Substitutions in a minibinder against an Oceanotoga P-II protein

The target is a nitrogen regulatory protein of the P-II family from Oceanotoga. Its site is mostly a face of beta sheet, with an exposed strand on either side and some adjoining loop and helix.

Target sequence: MNEKIAILLIVERGKADKIVESANKNGAKGATILYGRGTGKNDNKKLFNIKVESSKEIILMIVDKDDYSKMYKILLKSGEIEKPGKGIIFSIPVFDFMGLEFRND

Starting binder, 89 residues: SSNEKRQTKEGEARHFFDGKEETIKVELTAILTDEALRLKYRNTFPDGRVQRITLEKKREDMSEALLSVVEEALESNEFLDYFGVAGDN

Folding the sequences together gives this model.
Amino acid sequence: MNEKIAILLIVERGKADKIVESANKNGAKGATILYGRGTGKNDNKKLFNIKVESSKEIILMIVDKDDYSKMYKILLKSGEIEKPGKGIIFSIPVFDFMGLEFRND
Amino acid sequence: SSNEKRQTKEGEARHFFDGKEETIKVELTAILTDEALRLKYRNTFPDGRVQRITLEKKREDMSEALLSVVEEALESNEFLDYFGVAGDN
């Protein structure tokens, strides 16, 4: 039974494409890049979000548990997460996953 | 008696799979209860296909640092700006 883990990586705008490319070269089959903004209509500005370029990109990548350690390290390195202020990485187990196979065509 | 914090936001995302890229719609609901954090994604693809993903981490499995960040973000209505979809760039 292949358990799945979601890895979320939150990085600066413009960084996600290169990270996803690196993951793909290392065997990742899929990823989703979402936009996270700190400058919505009704949010307070943060000190580190003082410019329009403070938008974030979020990489969601679902991996089989057997591939998790390898992929986590690749994402950590390519995202430069160990450097202060470069981003956040964390993992959340997949509780339920329903794909397109539950639809007739 | 339920102590639940919840946010829902929707936007667009770029989805990569098997060498293909497409723009999808994402509805993300974050729910924090006394028992767990749940992140529910409802991804709608251009051809109308829908993918649903539920992520869950029990509170007992969350580090104090992560729990603190999640609680603060949900109380400030900023959780989805950091962990989800805020909309188009």

At the start, the binder's first strand paired with the target around A31 and I33, its fourth strand ran along target residues P93 to M98, and side chains in between covered the sheet. Every structure and binding outcome here was computed, and none was checked by experiment. Each variant carried one binder substitution and was compared with the best design so far, initially the starting sequence.

I24Q, in the binder's second strand, greatly reduced predicted binding. The isoleucine had only grazed target T32, yet with glutamine no reliable complex was modelled. So slight a contact hardly explains this, and the isoleucine may have mattered for the binder's own fold.

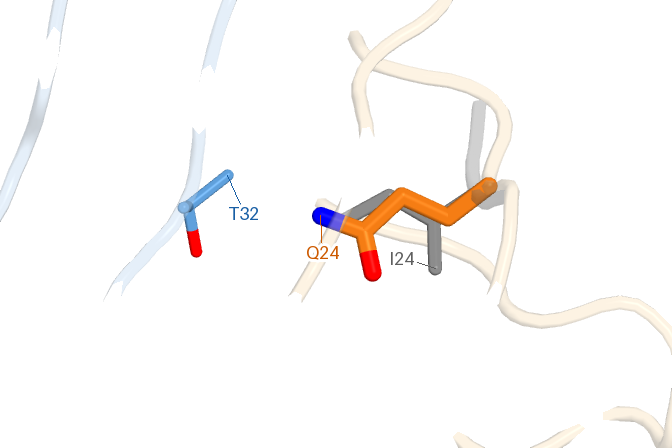
I24Q beside target T32, with the old side chain in gray, the new one in orange and target residues in blue. Here and below, any dashes link polar atoms that lie close in one sampled model; some don't hold up in repeat predictions, and the text doesn't count them.

G84A left predicted binding essentially unchanged. This loop glycine had brushed target L34, Y35 and I58, while alanine made no consistent contact. The pose shifted, with binder R14 trading its backbone hydrogen bond from target I33 to Y35.

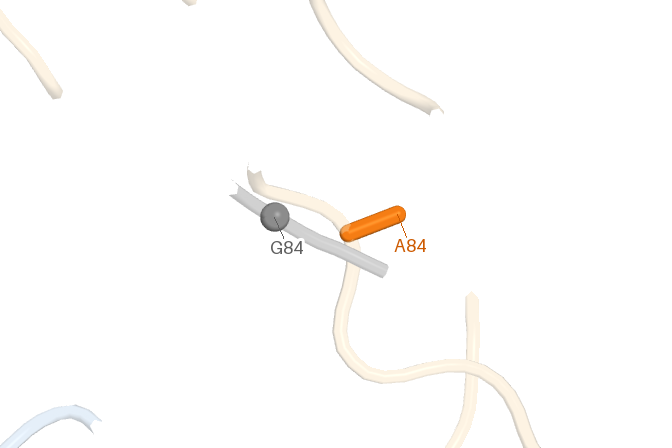
G84A, with no target residue near enough to draw.

With G87A, predicted binding stayed about the same. Neither residue at this loop position engaged the target consistently, so the added methyl group had little to act on.

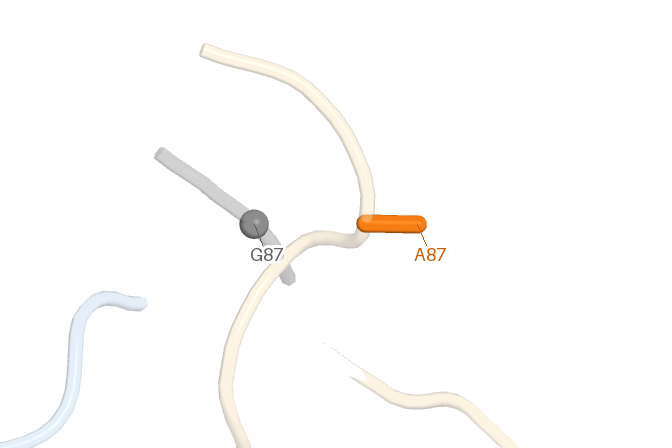
G87A, with no target residue in range.

D18E also made no appreciable difference to predicted binding. Both residues in this loop hydrogen bonded to target K29 backbone to backbone, a contact that a longer acidic side chain could preserve.

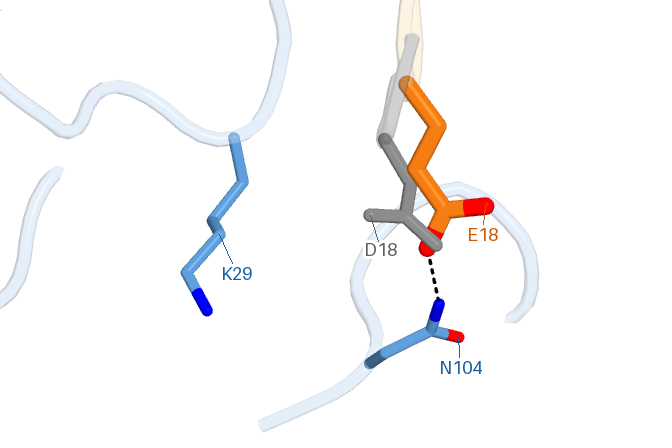
D18E near target K29 and N104.

Predicted binding was about level after N89I. The binder's last residue had no stable contact in either form, and the hydrophobic replacement apparently found nothing to bury itself against.

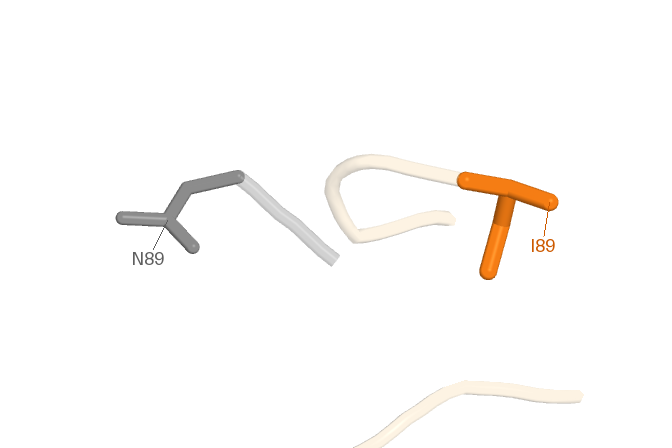
N89I, with the old binder overlaid on the new pose and no target residue close enough to show.

R52I, in the fourth strand, left predicted binding much as it was. Isoleucine kept arginine's backbone hydrogen bond to target M98, suggesting that the positive charge contributed little.

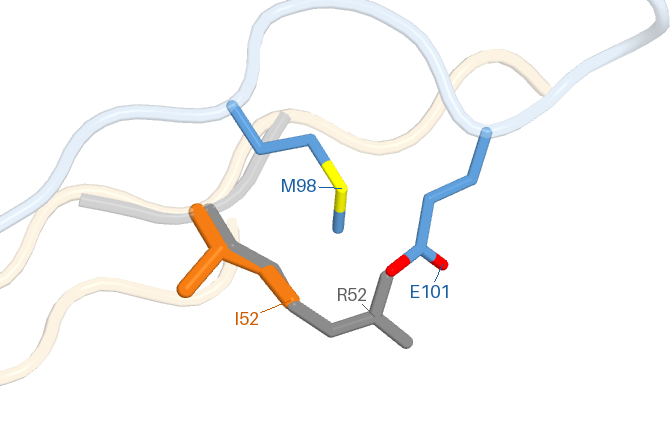
R52I near target M98 and E101.

L55E, further along that strand, sharply reduced predicted binding. Leucine had packed against target A6, I92 and V94, and glutamate sat against the same residues. The likely cost was burying a carboxylate, stripped of water, among side chains that could offer it no hydrogen bonds.

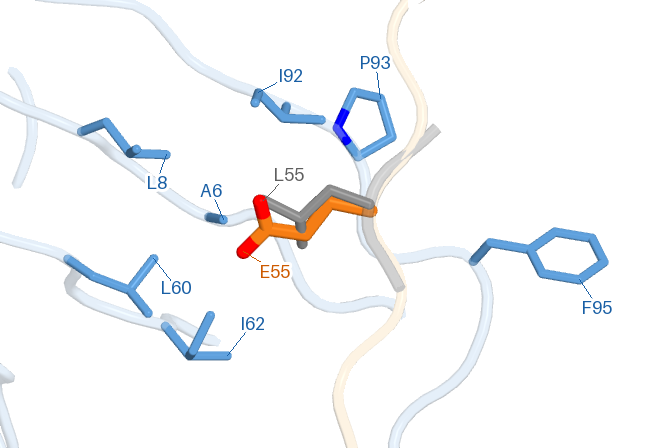
L55E among target A6, L8, L60, I62, I92, P93 and F95.

Predicted binding fell steeply with A13P. Alanine in the first strand had rested on target L34, and proline touched both L34 and T32, while binder V26 lost its contact with L34. Proline lacks an amide hydrogen and restricts the backbone, so it probably disturbed the strand that pairs with the target.

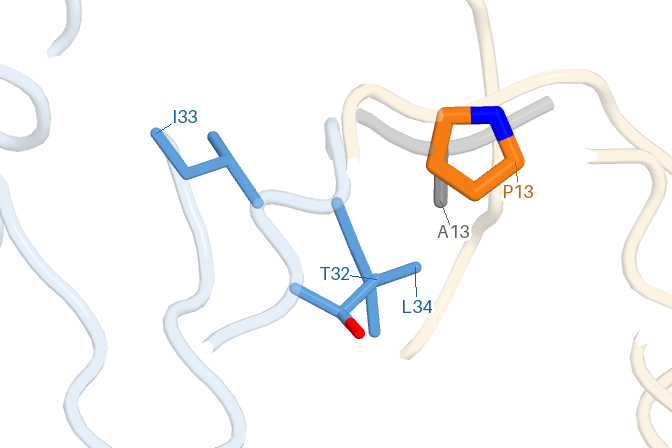
A13P beside target T32, I33 and L34.

R52K produced no real change in predicted binding. The backbone hydrogen bond to target M98 survived, as it had with isoleucine, again pointing to a position that worked through its main chain.

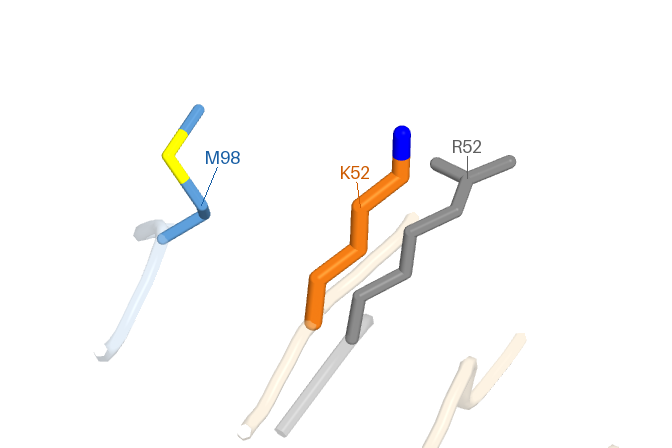
R52K next to target M98.

For F16E, predicted binding was roughly unchanged. Phenylalanine in the first strand had packed on target V20, A31 and I33, whereas glutamate hydrogen bonded to target N24. The strand also slid, moving this residue's backbone bond from target A31 to I33 and that of binder R14 from I33 to Y35. The new pairing and polar contact may have offset the lost packing.

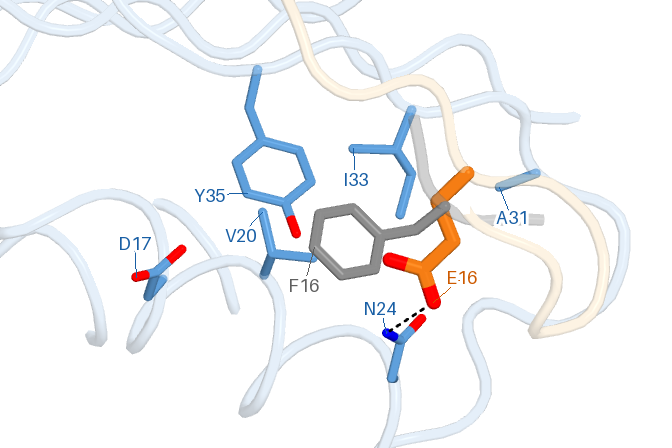
F16E with target D17, V20, N24, A31, I33 and Y35.

Y82N, in the second helix, left predicted binding at about the same level. Tyrosine had made only glancing contact with target I10 and I58, and asparagine lay against target V52 instead. The ring seems to have added little.

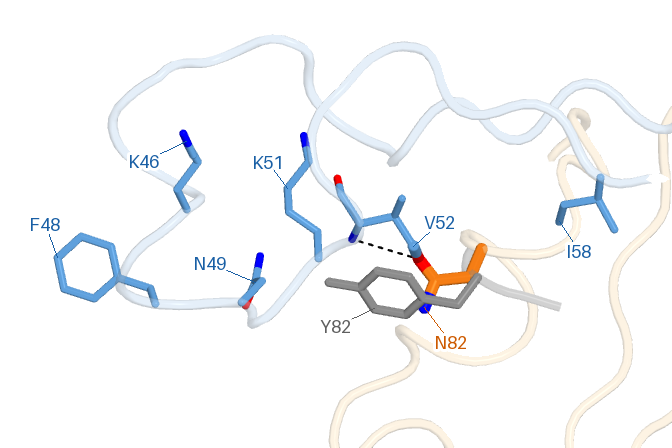
Y82N with nearby target residues including F48, V52 and I58.

Y41W caused a large reduction in predicted binding. Tyrosine in the third strand had packed on target L60, and tryptophan reached L34 as well. The added contact does not account for the loss, though the larger ring may have crowded the middle of the interface.

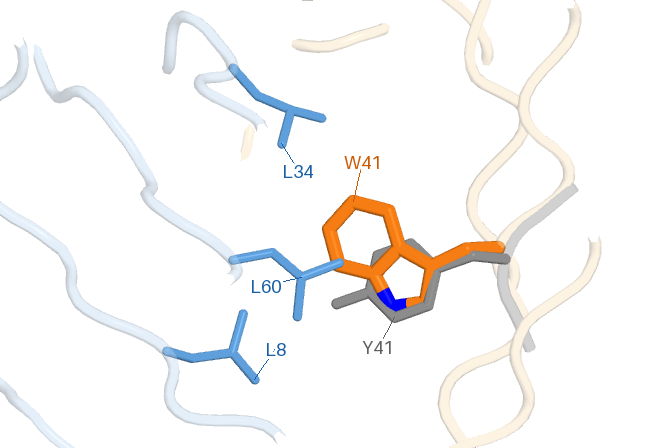
Y41W against target L8, L34 and L60.

L55A reduced predicted binding, less severely than glutamate had. Alanine still touched target I92 and V94 but no longer reached A6, and the pose shifted. Together the two variants suggest that this patch needed nonpolar bulk, with a buried charge costing more than an unfilled space.

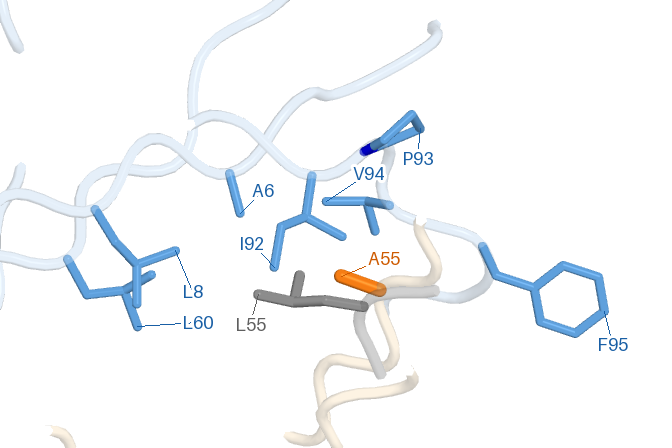
L55A amid target residues including A6, I92 and V94.

With I53D, predicted binding dropped drastically. Isoleucine in the fourth strand had packed against target I62 and F97, and with aspartate no dependable pose emerged. A charge probably suited this hydrophobic surface badly, and aspartate is also a poor strand former.

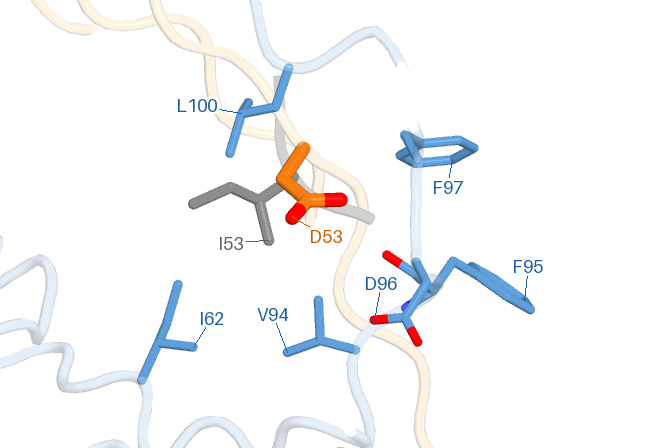
I53D with surrounding target residues including I62, F97 and L100.

R14S had little effect on predicted binding. Arginine had formed a salt bridge with target D17 and a backbone bond with I33. Serine lost both, but packed on target Y35 and bonded to its backbone as the first strand slid again. The salt bridge appeared dispensable when this other pairing was available.

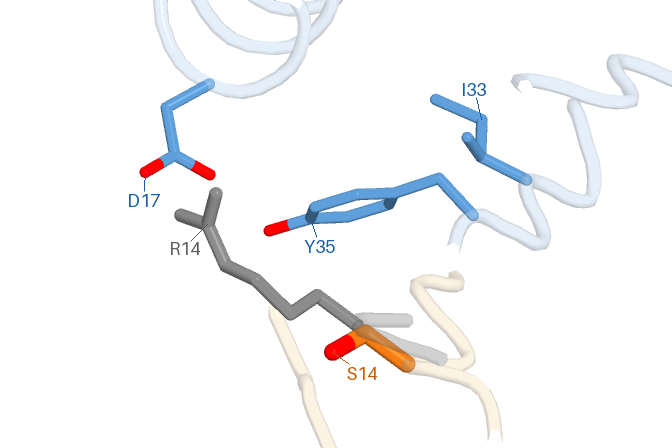
R14S near target D17, I33 and Y35.

N43Y improved predicted binding. Asparagine in the third strand had made no lasting contact, while tyrosine both packed on target T32 and hydrogen bonded to it. The pose adjusted, bringing binder K57 against target I92 and taking binder R49 off target L100. A long ring tipped with a hydroxyl plausibly suits threonine, which offers both a methyl and a hydroxyl. This became the best design so far, and N43Y was carried forward.

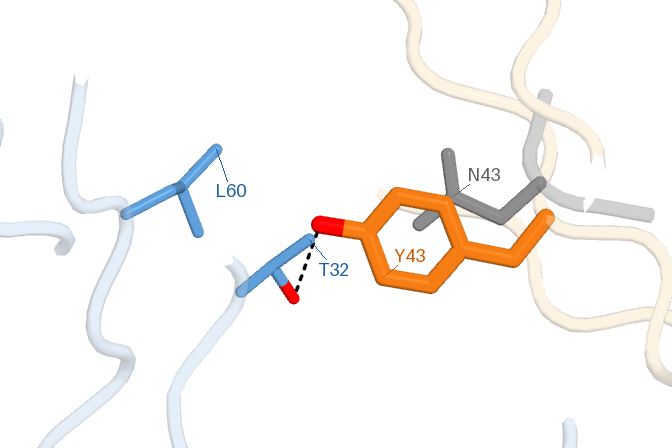
N43Y beside target T32 and L60.

On that background, V26D strongly reduced predicted binding. Valine in the second strand had packed on target L34, and aspartate stayed against it. As with L55E, the contact persisted, but a charge facing a nonpolar side chain was probably costly.

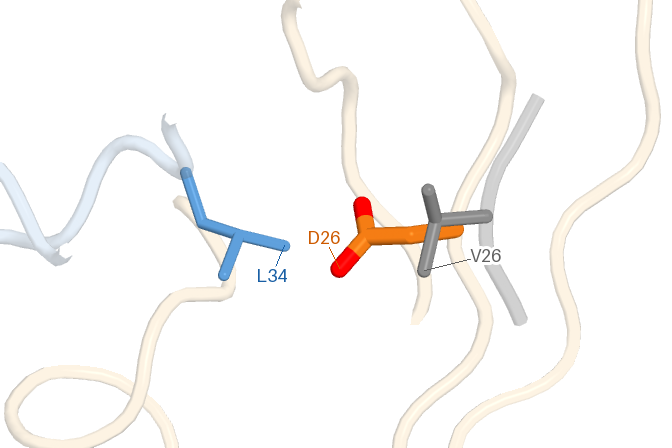
V26D facing target L34.

Predicted binding was reduced by Y43H. Histidine kept the packing on target T32 but lost the hydrogen bond, and binder F16 came away from target V20. This suggests that a ring alone was not enough, and that tyrosine's reach and hydroxyl mattered.

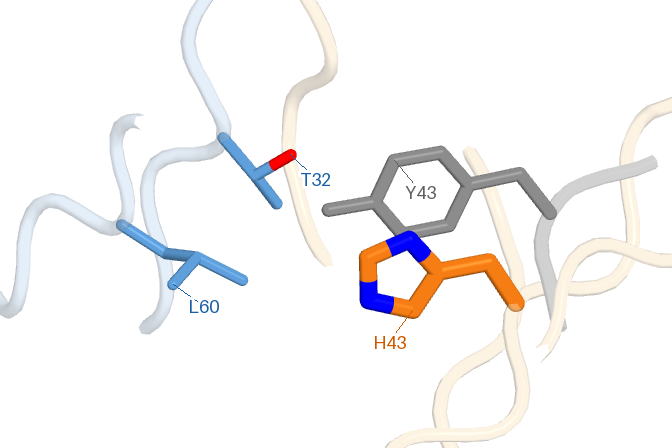
Y43H beside target T32 and L60.

K57Q, in the fourth strand, improved predicted binding. Lysine had hydrogen bonded to the backbone of target S91 and packed on I92 and P93. Glutamine kept only the P93 contact, while binder A65 in the first helix gained packing on target I88. These changes do not clearly explain the gain, although removing a charge beside nonpolar residues may have helped. The substitution was kept.

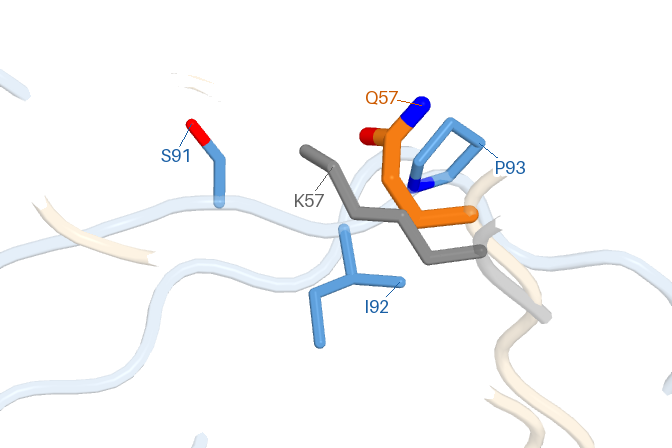
K57Q near target S91, I92 and P93.

The best design overall was N43Y/K57Q, with a confidently modelled interface and predicted binding greatly improved over the start.

Final binder: SSNEKRQTKEGEARHFFDGKEETIKVELTAILTDEALRLKYRYTFPDGRVQRITLEQKREDMSEALLSVVEEALESNEFLDYFGVAGDN

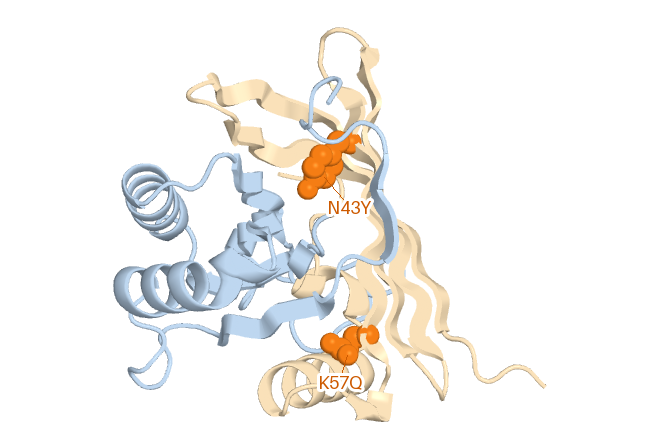
The whole final complex, with the target pale blue, the binder pale orange and the side chains of N43Y/K57Q as orange spheres.

For this target, the predictions favor a binder that pairs with both exposed strands and covers the sheet between them with nonpolar side chains of the right size. The main hydrophobic positions were binder L55 against target A6, I92 and V94, binder I53 against target I62, and binder V26 against target L34. Tyrosine was preferred to tryptophan at binder position 41, over target L60. At position 43, tyrosine did best, packing on and hydrogen bonding to target T32, and at position 57 glutamine was preferred to lysine beside target P93. In the final model binder A65, L66, V69 and F83 also covered the target's I88 to I92 stretch, though none was varied.

Binder positions 14, 16, 18 and 52 made backbone bonds to the target and tolerated the side chains tried, sometimes by a shift in pairing. The predictions argue against acidic residues at binder positions 26, 53 and 55, shrinking L55 to alanine, proline at position 13, and glutamine in place of I24, even though that isoleucine scarcely met the target.